Tuning a nanobody against the C2 domain of synaptotagmin-like protein 5

The target is the C2 domain of rat synaptotagmin-like protein 5: VTGEILLHISYCYKTGGLYIFVKNCRNLAIGDEKKQRTDAYVKSYLLPDKTRNNKRKTKIRTGTNPEFNETLKYTISHTQLETRTLQLSVWHYDRFGRNSFLGEVEIAFDSWNFENPCDEWF

The binder starts as this nanobody: QVQLQESGGGLVQAGGSLRLSCAASGNTISDEVMGWYRQAPGKEREFVAAIFFRDSTSYADSVKGRFTISRDNAKNTVYLQMNSLKPEDTAVYYCASLVNDYWGQGTQVTVSS

Modelled complex:
């Protein structure tokens, strides 16, 4: 699997809000080989918690360089956040079959610097 | 009952500048992720810029280097400084809270060639 994802990650200490702004992906693999197209979405978990309550998803966007511009939100104390790892996985949606995995990133927050967030490729 | 009110739109010649303002009432913008979207006739609403906590920002590629988002927490106001305007920047510009899904009524910006 190949590709990159552009994120802006910010945290509000006052409210405990963790905001993951998912801008876009680039150079994703083809999800449907016959139609030569990809219908991508991004799924997130704040590991180790993989329950449904900890799952977030973007809308589906077509292309191998899709633009999402969506914010995924978690509420979590800073102390708990330092023990967690953000897992973002990118999938090709298939209405009639199983969705195809396109790639993933994991971002550990144990020493993450929230002071100067910016758009970053992963 | 958060209300967002945009102002500062108008007609400007290509290459010109405008500054949009978005005054918020009923909530404090310092605790929110605020942004600007725009919608041209016959097109979907598109992302323009966002300002996050600690005043970090993100911009659509089409406006980077020309537009600057900022805010004044004392006035509870978000700004969009638009420089080097192009005819393709013509749209209704909306102020929004990106997480809580609050939208203003919009302000028209028209850039003539």
């Amino acid at each position: 699997v190949t590709g990159e994802i552009l994120l802006h990650i910010s945290y509000c200490y006052k409210t405990g809000g963790l905001y993951i702004f998912v801008k876009n992906c680039r150079n994703l693999a083809i999800g449907d080989e016959k139609k030569q197209r990809t219908d991508a979405y991004v799924k997130s978990y704040l590991l180790p918690d993989k329950t449904r309550n900890n799952k977030r998803k973007t809308k589906i966007r077509t292309g191998t360089n899709p633009e999402f511009n969506e914010t995924l939100k978690y509420t979590i104390s800073h102390t708990q956040l330092e023990t967690r790892t953000l897992q973002l996985s990118v999938w090709h949606y298939d209405r009639f079959g199983r969705n195809s995995f396109l790639g993933e990133v994991e971002i550990a927050f144990d020493s993450w610097n929230f002071e100067n967030p910016c758009d970053e490729w992963f | 009952q958060v209300q967002l009110q945009e102002s500062g739109g108008g007609l400007v010649q290509a290459g010109g500048s405008l500054r949009l303002s978005c005054a918020a009432s009923g909530n404090t913008i310092s605790d929110e992720v605020m942004g600007w979207y725009r919608q041209a006739p016959g097109k979907e609403r598109e992302f323009v810029a966002a300002i996050f906590f600690r005043d970090s920002t993100s911009y659509a590629d089409s406006v980077k280097g020309r537009f600057t988002i900022s805010r004044d927490n004392a006035k509870n106001t978000v700004y969009l400084q638009m420089n080097s305007l192009k005819p393709e920047d013509t749209a209704v510009y909306y102020c929004a809270s990106l997480v809580n899904d609050y939208w203003g009524q919009g302000t028209q910006v028209t850039v003539s060639s």

The site is a sheet face bearing target His8, Cys12, Tyr19, Phe21, Lys23, Thr71 and Lys73, bordered by loops with charged Lys14, Glu115 and Asp119. The nanobody meets it with all three binding loops (CDR1 to CDR3) and part of its framework. Numbering is sequential along each chain, without an antibody scheme.

All structures and binding effects here are computed, not measured. Each mutant is made from and compared with the working design, the best so far.

What happens when CDR2 takes F52Y and F53L together? Predicted affinity is far lower. Binder Phe52 originally rests against target His8 and Phe21, and binder Phe53 against target Cys12 and Tyr19. Adding a hydroxyl to one ring and removing the other may spoil this packing, but the mutant has no reliable pose to show it.

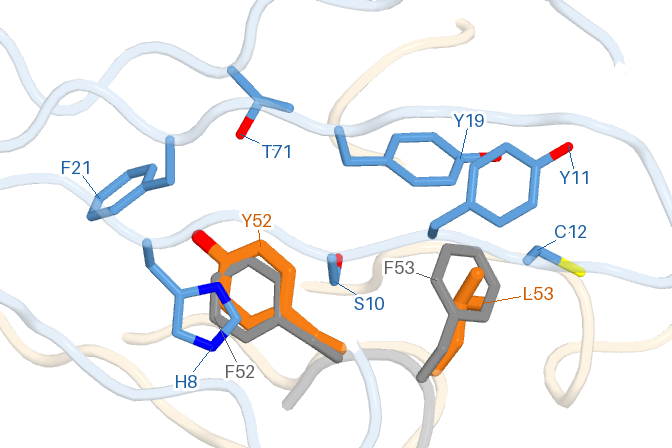
F52Y and F53L near target His8, Cys12, Tyr19 and Phe21, with old side chains gray, new ones orange and target residues blue. These views use one predicted model apiece and draw its polar contacts as dashes; some don't hold up in repeat predictions, and the text doesn't count them.

How does S58K, also in CDR2, fare? It is predicted to impair binding severely. Binder Ser58 lies against target Phe21 and hydrogen-bonds to target Lys23 and Asp119. The mutant cannot be placed confidently; lysine may be too long here, and would bring positive charge near target Lys23.

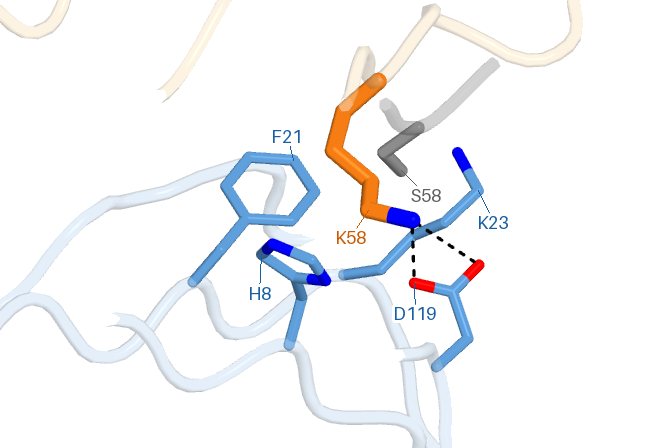
S58K beside target Phe21, Lys23 and Asp119.

What does N100D do in CDR3? Predicted binding is essentially unchanged, and the mutation is not kept. Neither side chain makes lasting contact with the target, so the added charge presumably finds no partner.

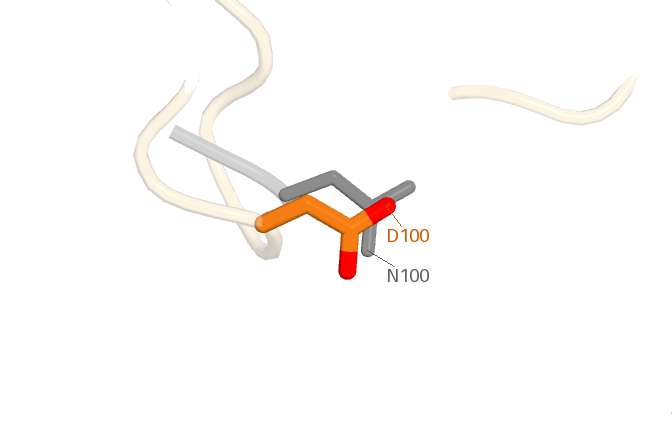
N100D, with no target residue near enough to draw.

What follows from pairing F53L with S56N in CDR2? Predicted binding is reduced. Binder Ser56 hydrogen-bonds to target His8 and touches target Pro117, a fit the larger asparagine may disturb. The new pose is uncertain, however, and losing the binder's Phe53 ring could equally be responsible.

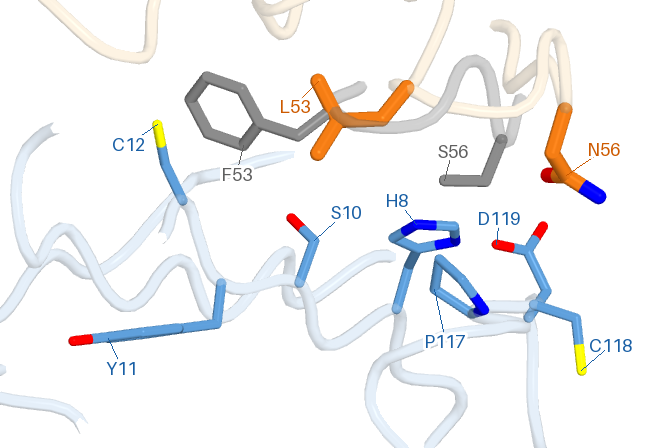
F53L and S56N near target His8, Cys12 and Pro117.

What about F53H alone? Predicted affinity is higher, and this becomes the working design. Histidine sits against target Cys12 and Tyr19 just as phenylalanine does, so the contacts do not explain the gain. A smaller ring may simply fit better.

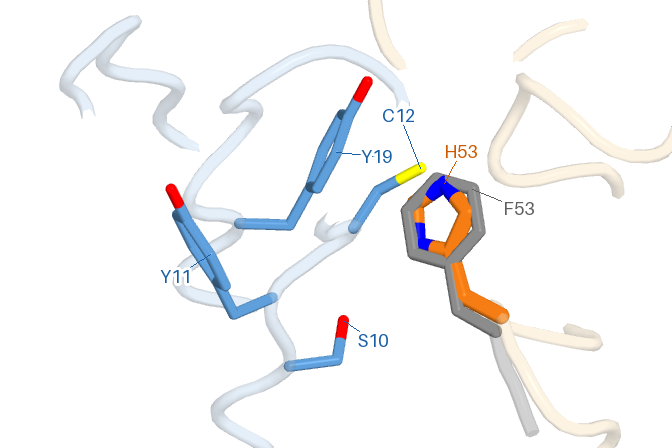
F53H beside target Cys12 and Tyr19.

How do H53P and T57K act together in CDR2? They are predicted to improve binding, and both are kept. Proline retains the packing with target Cys12 and Tyr19, while lysine, like threonine, only grazes target His8 and Asp119. Binder Asp31 gains contact with target Cys12 and a backbone hydrogen bond to target Tyr19, and binder Arg54 reaches target Tyr13, though binder Leu98 leaves target Phe21. Proline may set a favorable loop shape, but its effect is not isolated.

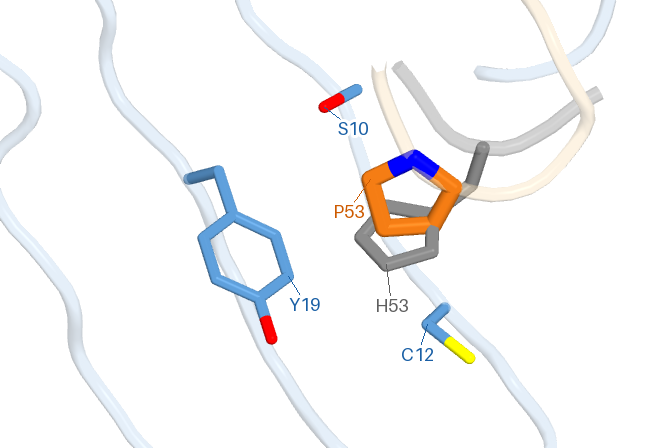
H53P beside target Ser10, Cys12 and Tyr19.

What is the effect of S56H? Predicted affinity is lower. Histidine keeps contact with target Pro117 but trades serine's hydrogen bond to target His8 for one to the backbone of target Glu115. Binder Arg54 also loses target Tyr13, suggesting that the bulkier residue shifts the loop.

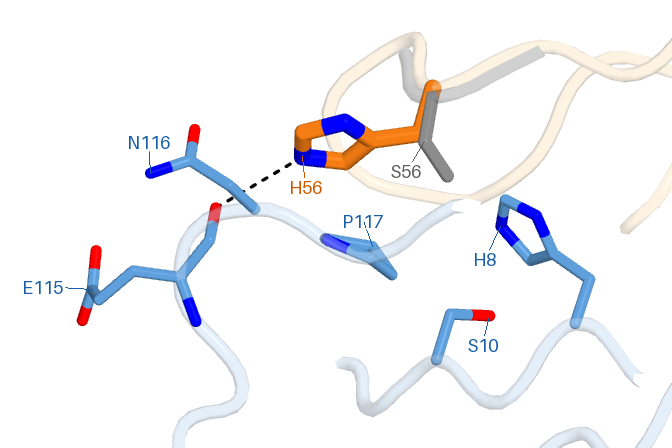
S56H among target His8, Glu115 and Pro117.

How does T28S in CDR1 compare? Predicted binding stays about level, so threonine remains. Neither residue engages the target steadily, which probably makes the methyl group unimportant.

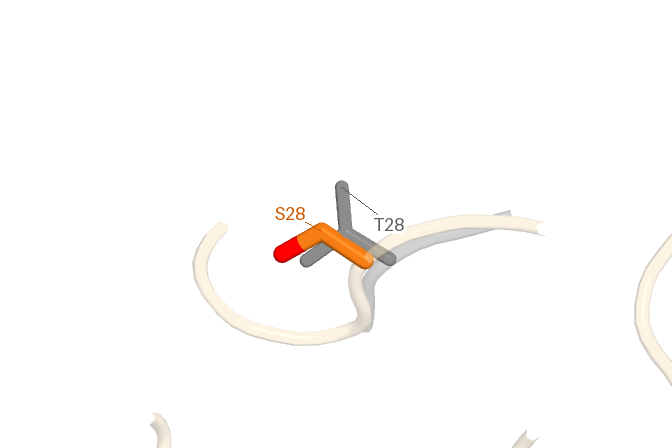
T28S, with no target residue within drawing range.

What does P53N bring? Predicted binding is greatly reduced. Asparagine still touches target Cys12 and adds hydrogen bonds to target Ser10 and the Tyr11 backbone, but gives up packing with target Tyr19. Hydrogen bonds also vanish between the binder's Asp31 backbone and target Tyr19, and between binder Arg54 and the target's Phe114 backbone. The new polar contacts apparently cannot replace proline's packing and rigidity.

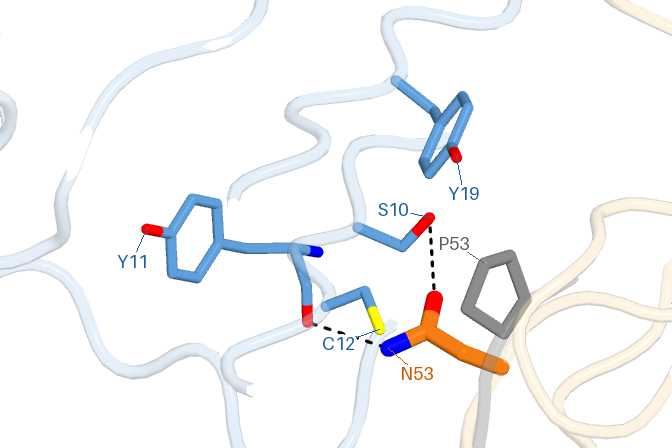
P53N with target Ser10, Tyr11, Cys12 and Tyr19.

What if CDR1 carries D31I? Predicted affinity is about the same, and aspartate stays. Isoleucine forfeits the salt bridge to target Lys14 but preserves packing with target Cys12 and Thr15 and the backbone hydrogen bond to target Tyr19. The bridge may be worth little, or nonpolar packing may offset its loss.

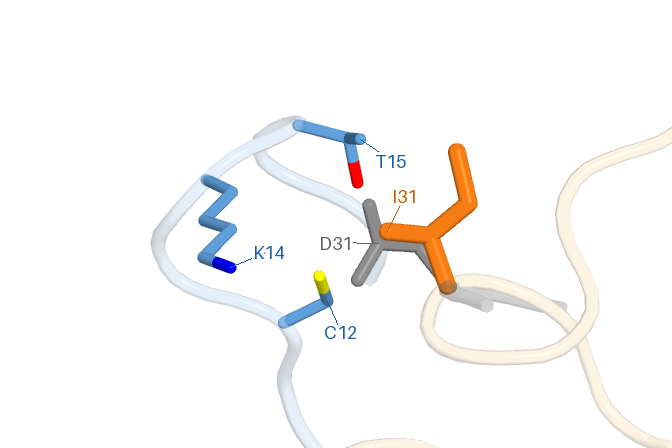
D31I near target Cys12, Lys14 and Thr15.

What comes of V33A in CDR1 with D101G in CDR3? Predicted binding is improved, and both enter the working design. Alanine touches target Tyr19 as valine does, and binder position 101 has no stable target contact before or after. The contacts neither explain the gain nor assign it to one mutation.

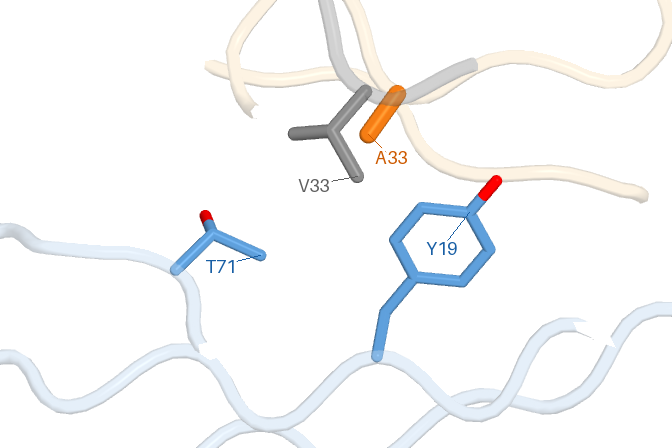
V33A beside target Tyr19 and Thr71.

How does L98P in CDR3 turn out? Predicted affinity is higher, and proline is carried forward. Leucine only brushes target Thr71, and proline has no steady contact. Elsewhere, binder Glu32 gains a hydrogen bond to target Tyr19 and a salt bridge to target Lys73, while binder Val99 leaves target Tyr19. The benefit therefore seems indirect, perhaps through a reshaped CDR3.

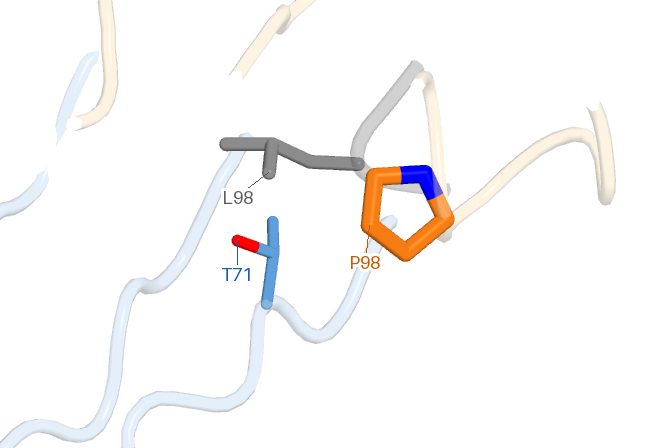
L98P near target Thr71.

What happens with E32I in CDR1 and F52V in CDR2? The pair is predicted to impair binding heavily. Isoleucine cannot make glutamate's polar contacts with target Tyr19 and Lys73, and valine lacks the ring that now spans target His8, Tyr19 and Phe21. Either loss could matter, and no dependable pose emerges.

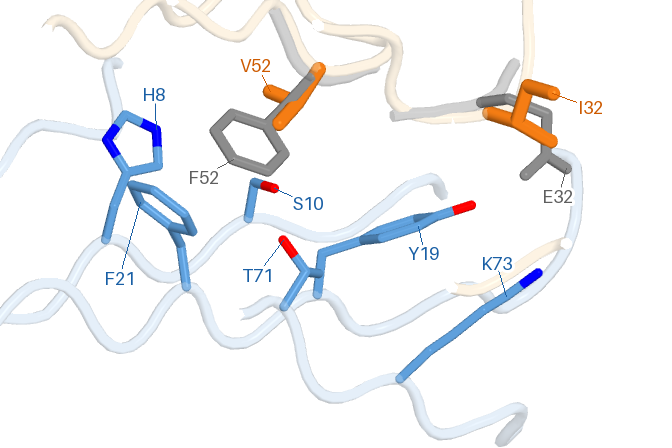
E32I and F52V laid onto the earlier design's pose, near target His8, Tyr19, Phe21 and Lys73.

And F52G combined with V99T in CDR3? Predicted affinity is much lower. Glycine removes the aromatic side chain entirely, while threonine puts a hydroxyl where valine meets target Thr71 and Lys73. The missing ring is a plausible cause, but the pose is unresolved and the effects cannot be separated.

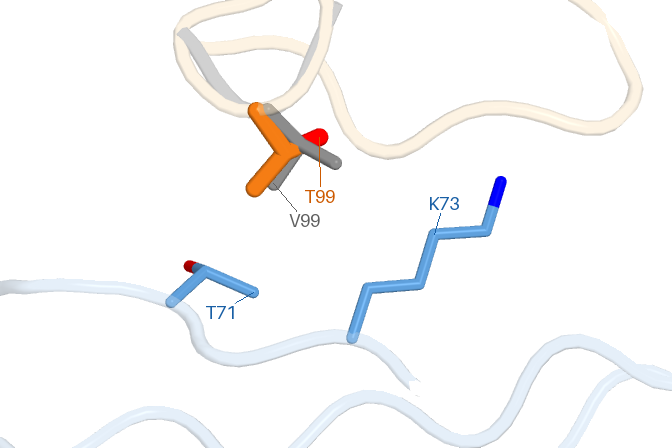
V99T overlaid on the earlier design's pose, beside target Thr71 and Lys73.

What does S58G do? Predicted binding is sharply reduced. Glycine loses serine's hydrogen bonds to target Lys23 and Asp119 and scarcely reaches target Phe21. Binder Asp31 and Arg54 lose contacts too, and binder Asp61 nears the like-charged target Glu67, although binder Asn100 gains a hydrogen bond to target Lys73. Taken with S58K, this suggests a need for a small side chain that can hydrogen-bond.

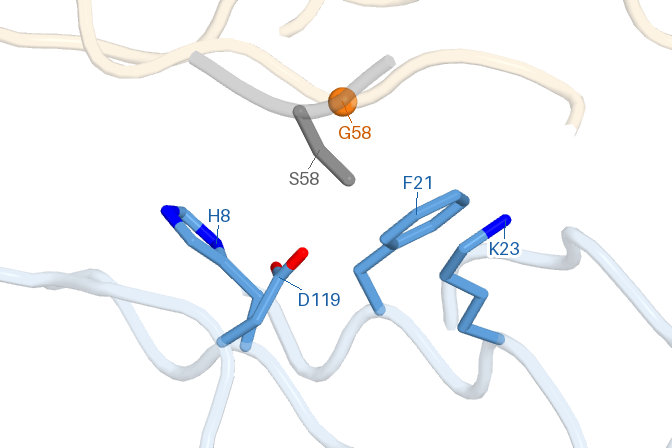
S58G beside target Phe21, Lys23 and Asp119.

How do P53T and S56V fare together? Predicted affinity is far lower. Threonine lacks proline's ring against target Cys12 and Tyr19, and valine cannot supply serine's hydrogen bond to target His8. Both explanations are tentative, since the mutant's placement is unreliable.

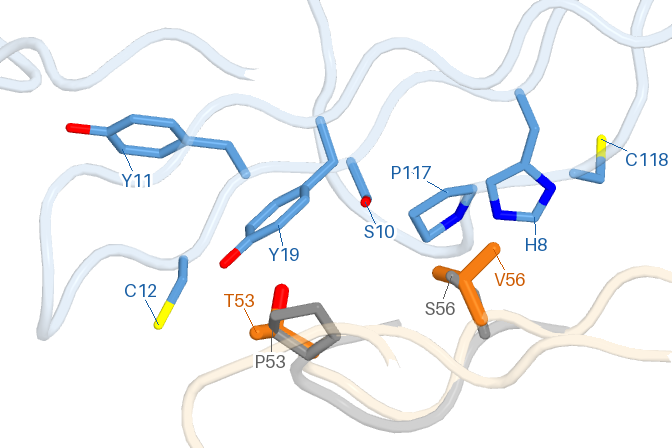
P53T and S56V laid onto the earlier design's pose, near target His8, Cys12, Tyr19 and Pro117.

What results from A33S with F52G? Predicted binding is greatly reduced. Serine adds polarity where alanine meets target Tyr19, and glycine again deletes the binder's Phe52 ring. No trustworthy pose is available, but every mutant replacing that phenylalanine fares badly, which implicates it even though it never changes alone.

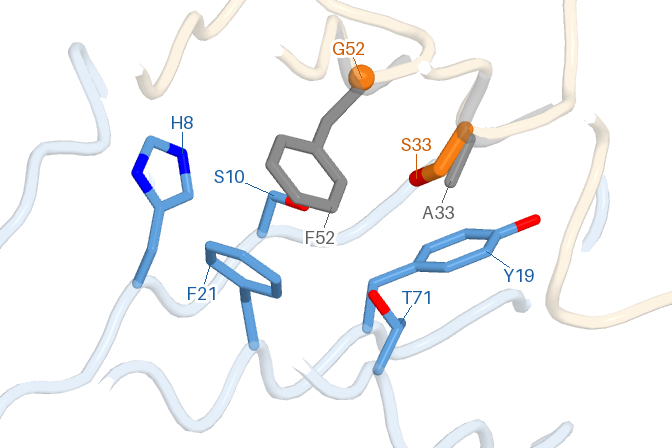
A33S and F52G overlaid on the earlier design's pose, near target His8, Tyr19 and Phe21.

What if A33V and K57T restore two starting residues? Predicted binding is roughly unchanged, and neither is adopted. Binder position 33 still touches target Tyr19, and position 57 still skims target His8 and Asp119. Binder Glu32 loses its hydrogen bond and salt bridge, and binder Val99 replaces binder Phe52 against target Tyr19. The glutamate's contacts thus look replaceable, and may not explain the gain from L98P.

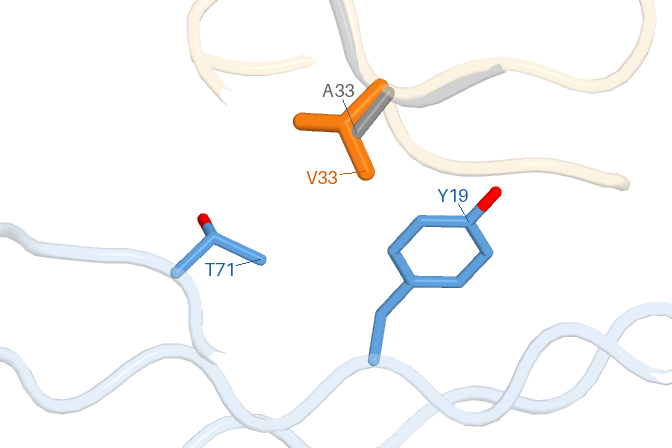
A33V beside target Tyr19 and Thr71.

The best design carries V33A, F53P, T57K, L98P and D101G, and its predicted affinity is far higher than at the start, with a confidently modelled interface: QVQLQESGGGLVQAGGSLRLSCAASGNTISDEAMGWYRQAPGKEREFVAAIFPRDSKSYADSVKGRFTISRDNAKNTVYLQMNSLKPEDTAVYYCASPVNGYWGQGTQVTVSS

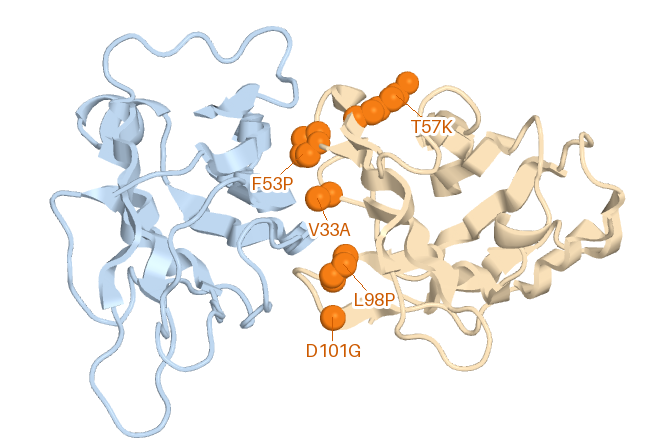
The final complex, with the target pale blue, the binder pale orange and side chains that differ from the start as orange spheres.

The predictions favor an interface carried by CDR2. They prefer binder Phe52 across target His8, Tyr19 and Phe21, and a compact ring at binder position 53, proline in the best design, against target Cys12 and Tyr19. Binder positions 56 and 58 do best as small, hydrogen-bonding serines, the first facing target His8 and the second target Lys23 and Asp119. Proline is also favored at binder position 98, apparently for loop shape. Binder Phe47 and Arg54 add packing and polar contacts but are untested, while binder positions 28, 31 and 100 tolerate the substitutions tried.

The predictions argue against stripping the ring from binder position 52, enlarging either serine or deleting the hydroxyl at 58, and trading packing on target Tyr19 at binder position 53 for extra hydrogen bonds.